Client: The target is an OCP N-terminal domain-containing protein from Pleurocapsales, possibly just one domain of it: MNSTKNVAAEKVYYLHSLEIDEQLAILWYVYRDLIKEGVTPEAERPNENLEESDRLIQKIKQMSPEEQLQIQRDFIIGTNREEFQSYKQYSSNQKLFFWYQLAQEMEKIAVVRVPDDYQLSPDGQQLLNSVKQLSFTNQLVFLRDVVGLSAAENS

The starting design is a 64-residue minibinder: MSPLELRIARLLVEYARRHGAREYKEVFKAFGRLRKEYPGEAGVPLALEEKFAIVREAHRRLQQ

The two are predicted to dock like this:
Amino acid sequence: MNSTKNVAAEKVYYLHSLEIDEQLAILWYVYRDLIKEGVTPEAERPNENLEESDRLIQKIKQMSPEEQLQIQRDFIIGTNREEFQSYKQYSSNQKLFFWYQLAQEMEKIAVVRVPDDYQLSPDGQQLLNSVKQLSFTNQLVFLRDVVGLSAAENS
Amino acid sequence: MSPLELRIARLLVEYARRHGAREYKEVFKAFGRLRKEYPGEAGVPLALEEKFAIVREAHRRLQQ
Repeated sequence: MNSTKNVAAEKVYYLHSLEIDEQLAILWYVYRDLIKEGVTPEAERPNENLEESDRLIQKIKQMSPEEQLQIQRDFIIGTNREEFQSYKQYSSNQKLFFWYQLAQEMEKIAVVRVPDDYQLSPDGQQLLNSVKQLSFTNQLVFLRDVVGLSAAENS
Repeated sequence: MSPLELRIARLLVEYARRHGAREYKEVFKAFGRLRKEYPGEAGVPLALEEKFAIVREAHRRLQQ
């Protein structure tokens, strides 16, 4: 029962037990280092879902910084809001690609992110260190599972 | 598991029962809350693997 797959799921569940802004900070830190190494998710097959995610990204860019951060929290938690209706229909890979698109906008300072000097709790730092010891592929799998496995997964 | 880990698992089972947590991911959330609300024994420094072992044991007991 306790395979490599089960251990990866435990890290995801542990992340979701942390404060929401700490979860966002950890996601950003993992993304940042993967990008430095040239590791990105492969795009989903070309289809209309890419147009929908582009529209959603543009909508988020028009929001205030406060609302931009709130929608990030809402998407990870799974809070019911208008914009979440489209997002929740995305596959896990499409959600991961969406978050990579959003993170590119954070790099451009077009979308707000949790500040670089955010202080992780000891528990959060411990998790981040553990994720960073995974292969780059498994770090991508971690990110995909986090964004695809919302805190309210039972819905 | 160490005696400390077993004591923390018992605390987690009691806490989870009070809050209706039974499923594995719910027990993880319950553990995080327990450590914040009652940091004494549950809040001691633990390796990540020890934390996972505590949650597995508490979850197993909650299925009984």

Where do they meet?

Consultant: The binder's second and fourth helices face a mostly helical patch of the target, including Glu10, Tyr13 and Tyr14, with Asp123 and Gln126 alongside. Every structure and change in binding here is predicted, not measured.

Client: The binder's Leu46, in a loop, hydrogen-bonds through its backbone to target Gln126, and Leu48, in helix 4, packs against target Tyr14 and Gln126. Is asparagine in place of Leu46, with histidine in place of Leu48, bad news for binding?

Consultant: Yes, predicted binding suffers badly, and no reliable bound arrangement emerges. Losing hydrophobic packing is a plausible cause, but the two substitutions can't be judged separately.

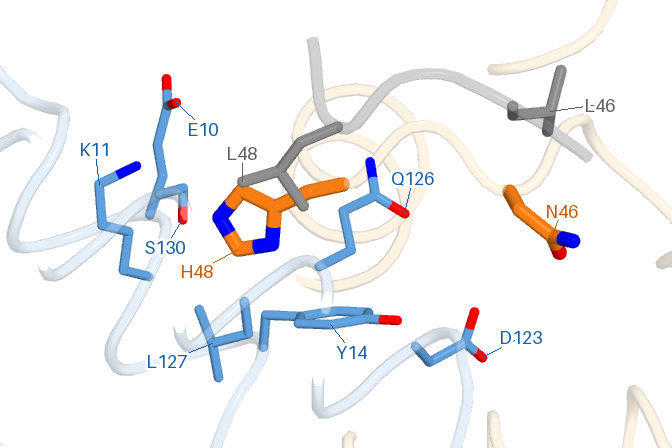
Asn46 and His48 near target Tyr14 and Gln126, with old side chains gray, new ones orange and target residues blue. Here and below, any dashes link polar atoms that lie close in one sampled model; the description keeps to bonds found in a majority of the models.

Client: Arg56, in helix 4, forms a salt bridge with target Glu10. Does lysine in its place give better affinity than the working design has?

Consultant: No, poorer predicted affinity. Lysine keeps the bridge, and binder Lys25 gains contact with target Asn154, so the contacts don't explain the loss.

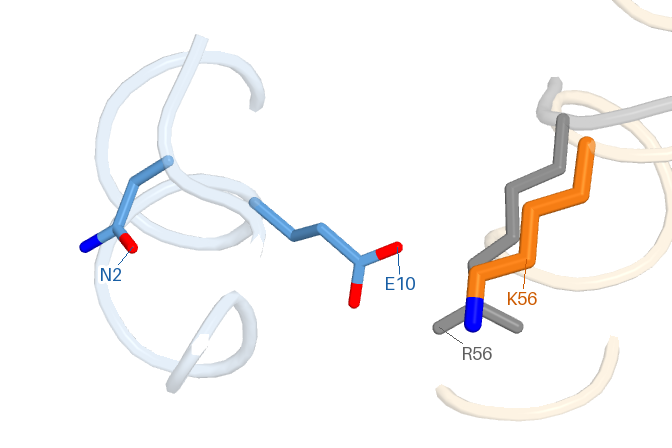
Lysine in place of Arg56, with target Asn2 and Glu10.

Client: Any binding benefit from threonine in place of Leu48 alone, where it rests on target Tyr14 and Gln126?

Consultant: None. It's a serious predicted liability, leaving the binder's placement uncertain. Threonine is probably too short and polar to cover the tyrosine ring as leucine does.

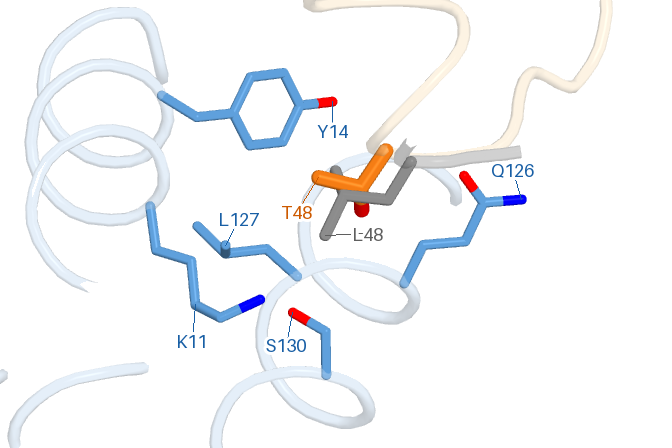
Threonine in place of Leu48, near target Tyr14 and Gln126.

Client: With arginine in place of that same leucine, does the variant bind less well than the working design?

Consultant: Yes, far less well in the prediction, again without a dependable complex. Arginine has length to spare, which suggests this spot needs leucine's nonpolar character and shape.

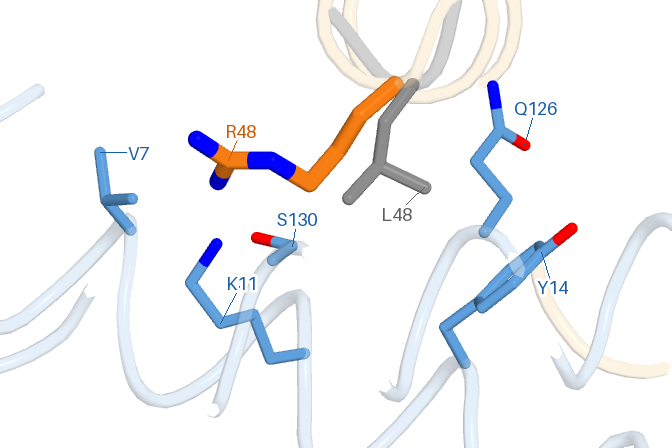
Arginine in place of Leu48, overlaid on the earlier design's pose, near target Tyr14 and Gln126.

Client: Lys29, in helix 2, only grazes target His16, Ser17 and Ala151. In which direction does arginine in its place push binding?

Consultant: Upward, as modelled, and this becomes the working design. Arg29 settles against Ser17. Its broad guanidinium group may bridge a gap that lysine leaves open.

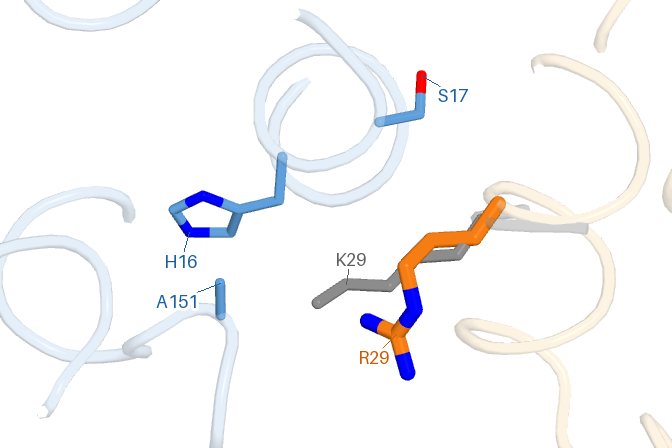
Arginine in place of Lys29, with target His16, Ser17 and Ala151.

Client: Phe28, in helix 2, lies against target Glu10, Tyr13 and Tyr14. Is tyrosine in its place bad news?

Consultant: Yes, computed binding suffers. The ring still meets both tyrosines but loses Glu10, and binder Tyr24 also loses its hydrogen bond and packing with that glutamate. The added hydroxyl seems to disturb a close fit.

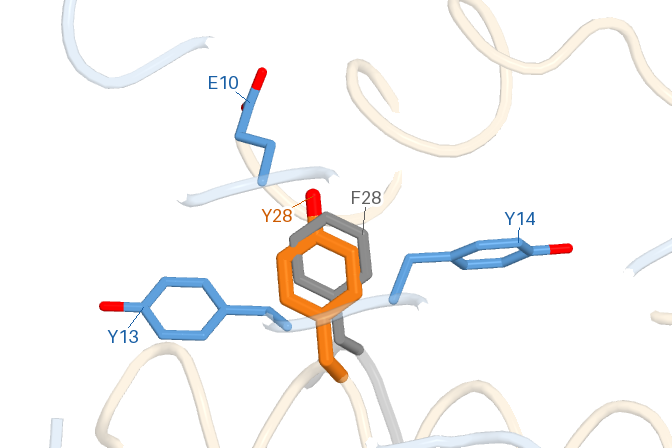
Tyrosine in place of Phe28, with target Glu10, Tyr13 and Tyr14.

Client: Lys25, in helix 2, packs against target Tyr13 and here forms a salt bridge with Glu153. Does tyrosine in its place improve affinity?

Consultant: No, expected affinity is poorer. Tyr25 touches target Tyr13, Asn154 and Ser155, but that packing apparently doesn't repay the lost charge pair.

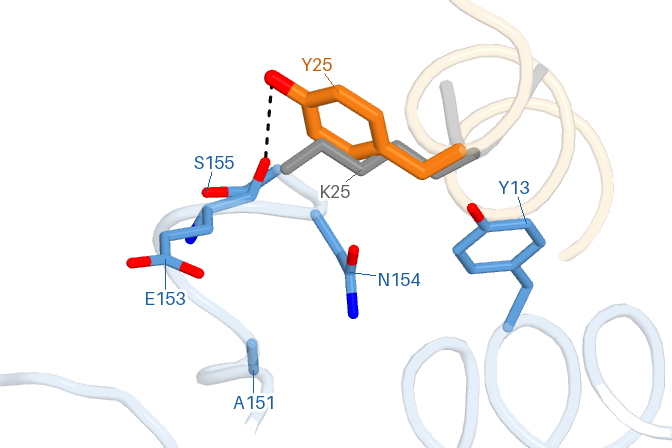
Tyrosine in place of Lys25, near target Tyr13, Glu153, Asn154 and Ser155.

Client: Tyr24, in helix 2, hydrogen-bonds to target Glu10 and packs against it and Tyr13, while Arg56 pairs with Glu10. Any benefit from glutamate in place of Tyr24 plus tyrosine in place of Arg56?

Consultant: None, the pair is a predicted liability. Glu24 keeps only Tyr13, while Tyr56 touches target Lys5 and Glu10 and hydrogen-bonds to the latter. Removing a positive charge and adding a negative one near Glu10 could both hurt, though neither is isolated.

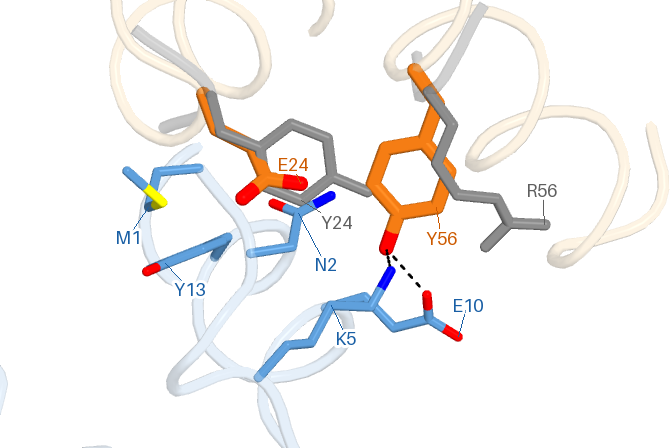
Glu24 and Tyr56, with target Lys5, Glu10 and Tyr13.

Client: Phe52, in helix 4, sits against target Glu10, Lys11 and Tyr14. With lysine in its place, does the variant bind less well?

Consultant: Yes, far less well by prediction, with no convincing docked position. Lysine probably can't replace the ring's broad surface, and it would bring a like charge near Lys11.

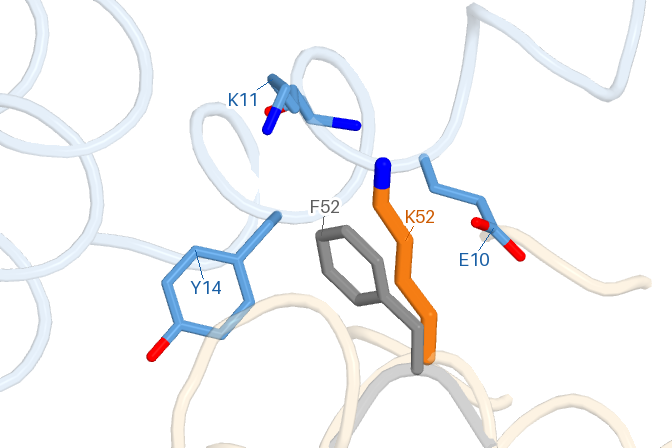
Lysine in place of Phe52, overlaid on the earlier design's pose, with target Glu10, Lys11 and Tyr14.

Client: Gly32 and Arg33, in helix 2, make no lasting target contact. Which way do alanine in place of Gly32 and glutamate in place of Arg33 push binding?

Consultant: Upward in the model, and both join the working design. Ala32 just brushes target Ser17, and Glu33 has no stable contact, so the interface explains little. Alanine may steady the helix better than glycine, but neither substitution can take sole credit.

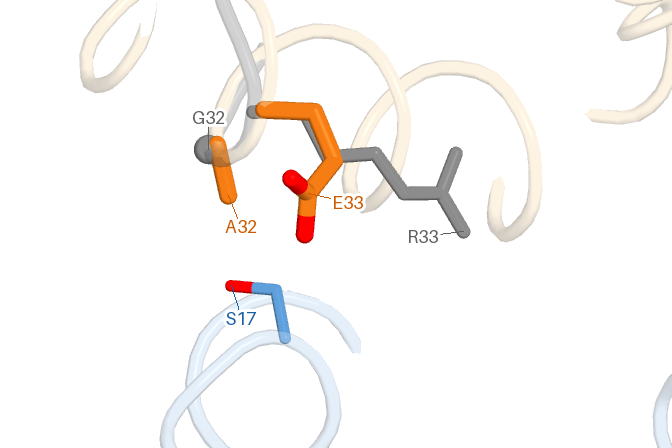
Ala32 and Glu33, with target Ser17.

Client: In this working design, Lys25 touches target Tyr13, Asn154 and Ser155. Is tyrosine in its place bad news now?

Consultant: No, it's neutral news for predicted binding, and lysine stays. Tyrosine makes the same contacts. This time there is no Glu153 salt bridge to lose, which may explain the different result.

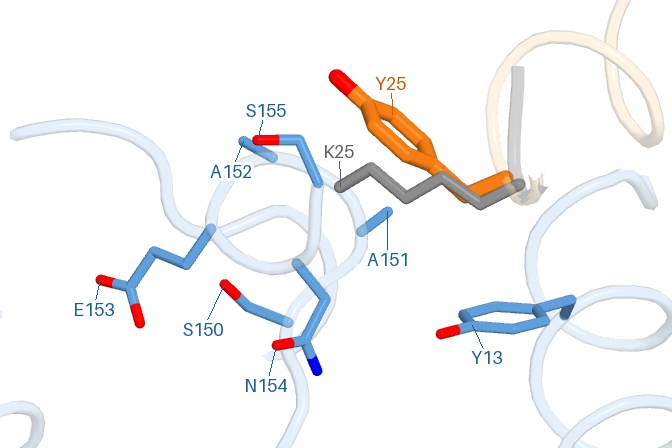
Tyrosine in place of Lys25, near target Tyr13, Asn154 and Ser155.

Client: Pro3, in helix 1, has no regular contact with the target. Does glutamate in its place give better affinity?

Consultant: No, about equal computed affinity, so proline remains. Glu3 also stays clear of the target, presumably too distant to matter.

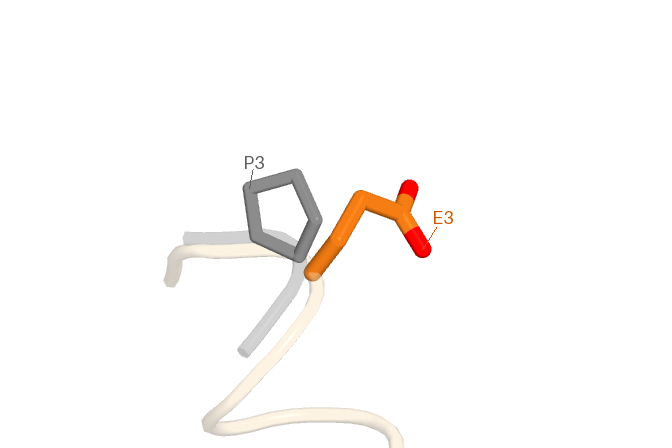
Glutamate in place of Pro3, with no target residue close enough to draw.

Client: Lys51, in helix 4, packs against target Tyr14, hydrogen-bonds to it and Gln126, and forms a salt bridge with Asp123. Any benefit from histidine in its place?

Consultant: None. It's a major predicted liability. The binder shifts, and His51 retains only the packing against Tyr14. A short, stiff ring probably can't reach the polar partners.

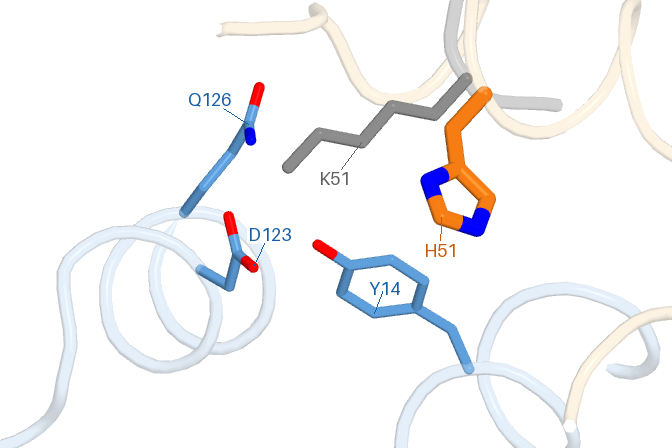
Histidine in place of Lys51, with target Tyr14, Asp123 and Gln126.

Client: Tyr24 still hydrogen-bonds to target Glu10 and rests against it and Tyr13. With lysine in its place, does the variant bind less well?

Consultant: No, it's predicted to bind better and becomes the working design. Lys24 forms a salt bridge with Glu10 while keeping Tyr13, and binder Arg56 now packs against Glu10 too. Positive charge seems to suit this spot, consistent with the earlier Glu24 variant.

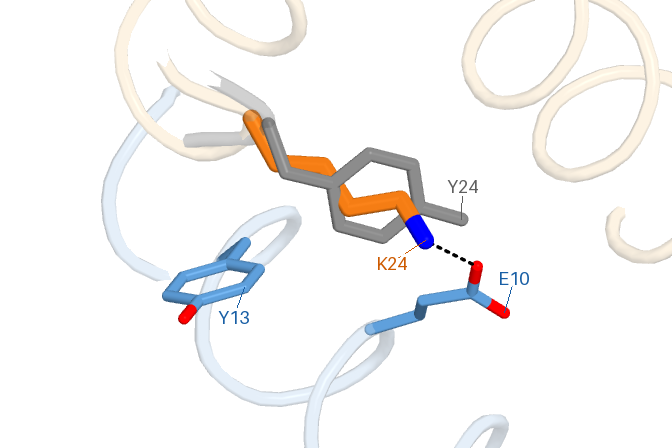
Lysine in place of Tyr24, with target Glu10 and Tyr13.

Client: Phe52 now contacts target Val7 as well as Glu10, Lys11 and Tyr14. In which direction does tyrosine in its place push binding?

Consultant: Sharply downward, as modelled. Tyr52 loses Val7 and Lys11, and Arg56 loses its packing against Glu10. The site appears to have little room for a hydroxyl.

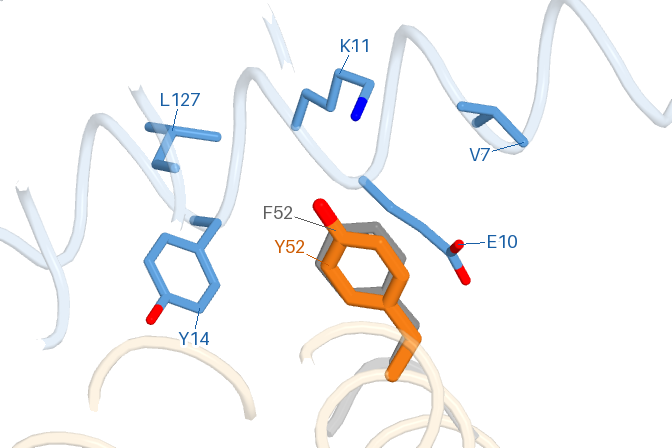
Tyrosine in place of Phe52, with target Val7, Glu10, Lys11 and Tyr14.

Client: Is isoleucine in place of that same phenylalanine bad news?

Consultant: Yes, predicted binding suffers greatly. Ile52 reaches only target Glu10. Being hydrophobic is apparently not enough, and all the replacements here point to a need for phenylalanine's flat, nonpolar ring.

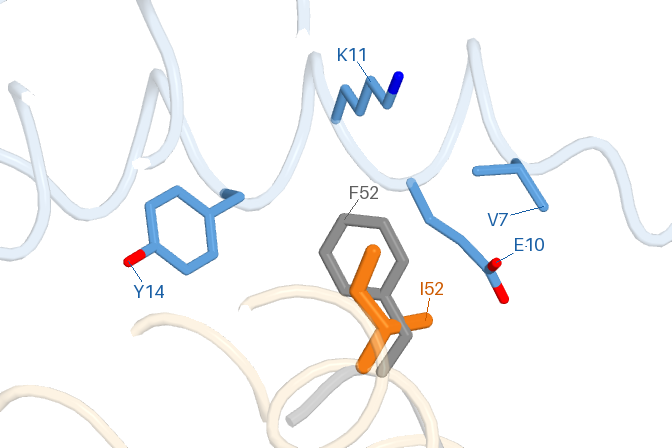
Isoleucine in place of Phe52, with target Val7, Glu10, Lys11 and Tyr14.

Client: Lys25 now touches target Tyr13 and His16, and Phe28 touches Glu10, Tyr13 and Tyr14. Does asparagine in place of Lys25, with leucine in place of Phe28, improve affinity?

Consultant: No, expected affinity is much poorer, and no trustworthy complex emerges. Both side chains shrink, probably stripping cover from Tyr13, but their shares of the loss are unknown.

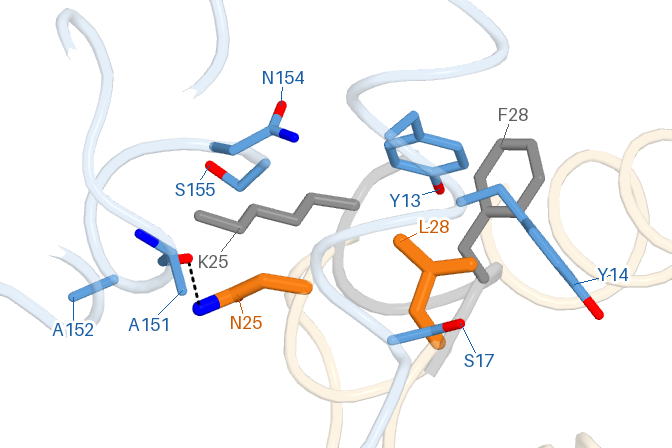
Asn25 and Leu28, near target Tyr13 and Tyr14.

Client: Any benefit from glutamine in place of Lys51, given its links to target Tyr14, Asp123 and Gln126?

Consultant: No predicted benefit, no harm, and lysine stays. Gln51 packs against Tyr14 and hydrogen-bonds to it and Asp123. Binder Leu48 gains a backbone hydrogen bond to Gln126, and Ala32 packs against Ser17. Compared with histidine, this suggests flexible hydrogen bonding matters more here than charge.

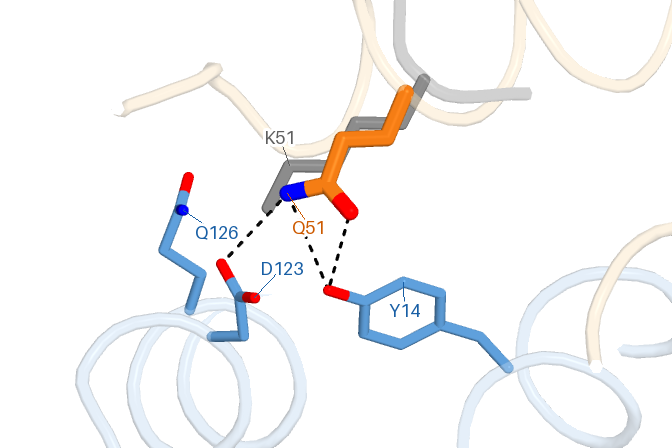
Glutamine in place of Lys51, with target Tyr14, Asp123 and Gln126.

Client: Which design comes out best overall?

Consultant: The one carrying Lys24, Arg29, Ala32 and Glu33: MSPLELRIARLLVEYARRHGAREKKEVFRAFAELRKEYPGEAGVPLALEEKFAIVREAHRRLQQ

Its interface is modelled with confidence, and its predicted binding is far better than the starting design's.

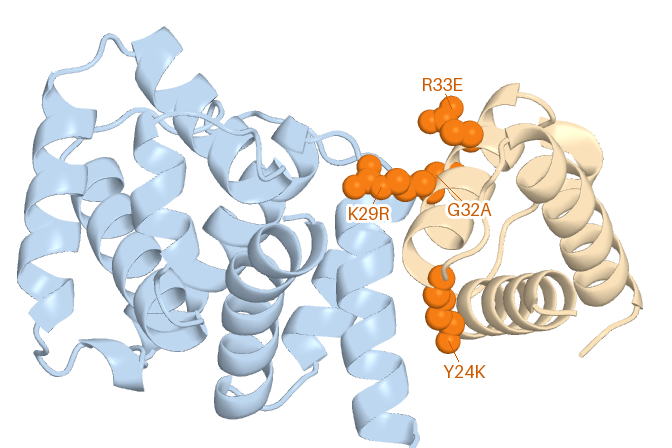
The final complex, with the target pale blue, the binder pale orange and side chains that differ from the start as orange spheres.

Client: So what does this target want from a binder?

Consultant: The predictions favor nonpolar packing around target Tyr13 and Tyr14, supplied by binder Phe28, Leu48 and Phe52. Around it they favor Lys24 and Arg56 pairing with target Glu10, and a flexible hydrogen-bond donor, lysine or glutamine, at binder position 51. Arg29 helps by resting on target Ser17 and hydrogen-bonding to the backbone of His16, and Ala32 with Glu33 helps as a pair. Binder Arg35 and Lys36 bridge to target Asp123 and Glu19, though no variant tests them.

The predictions argue against polar or charged residues at binder position 48, tyrosine at 28 or 52, lysine or isoleucine at 52, histidine at 51, and giving up arginine at 56.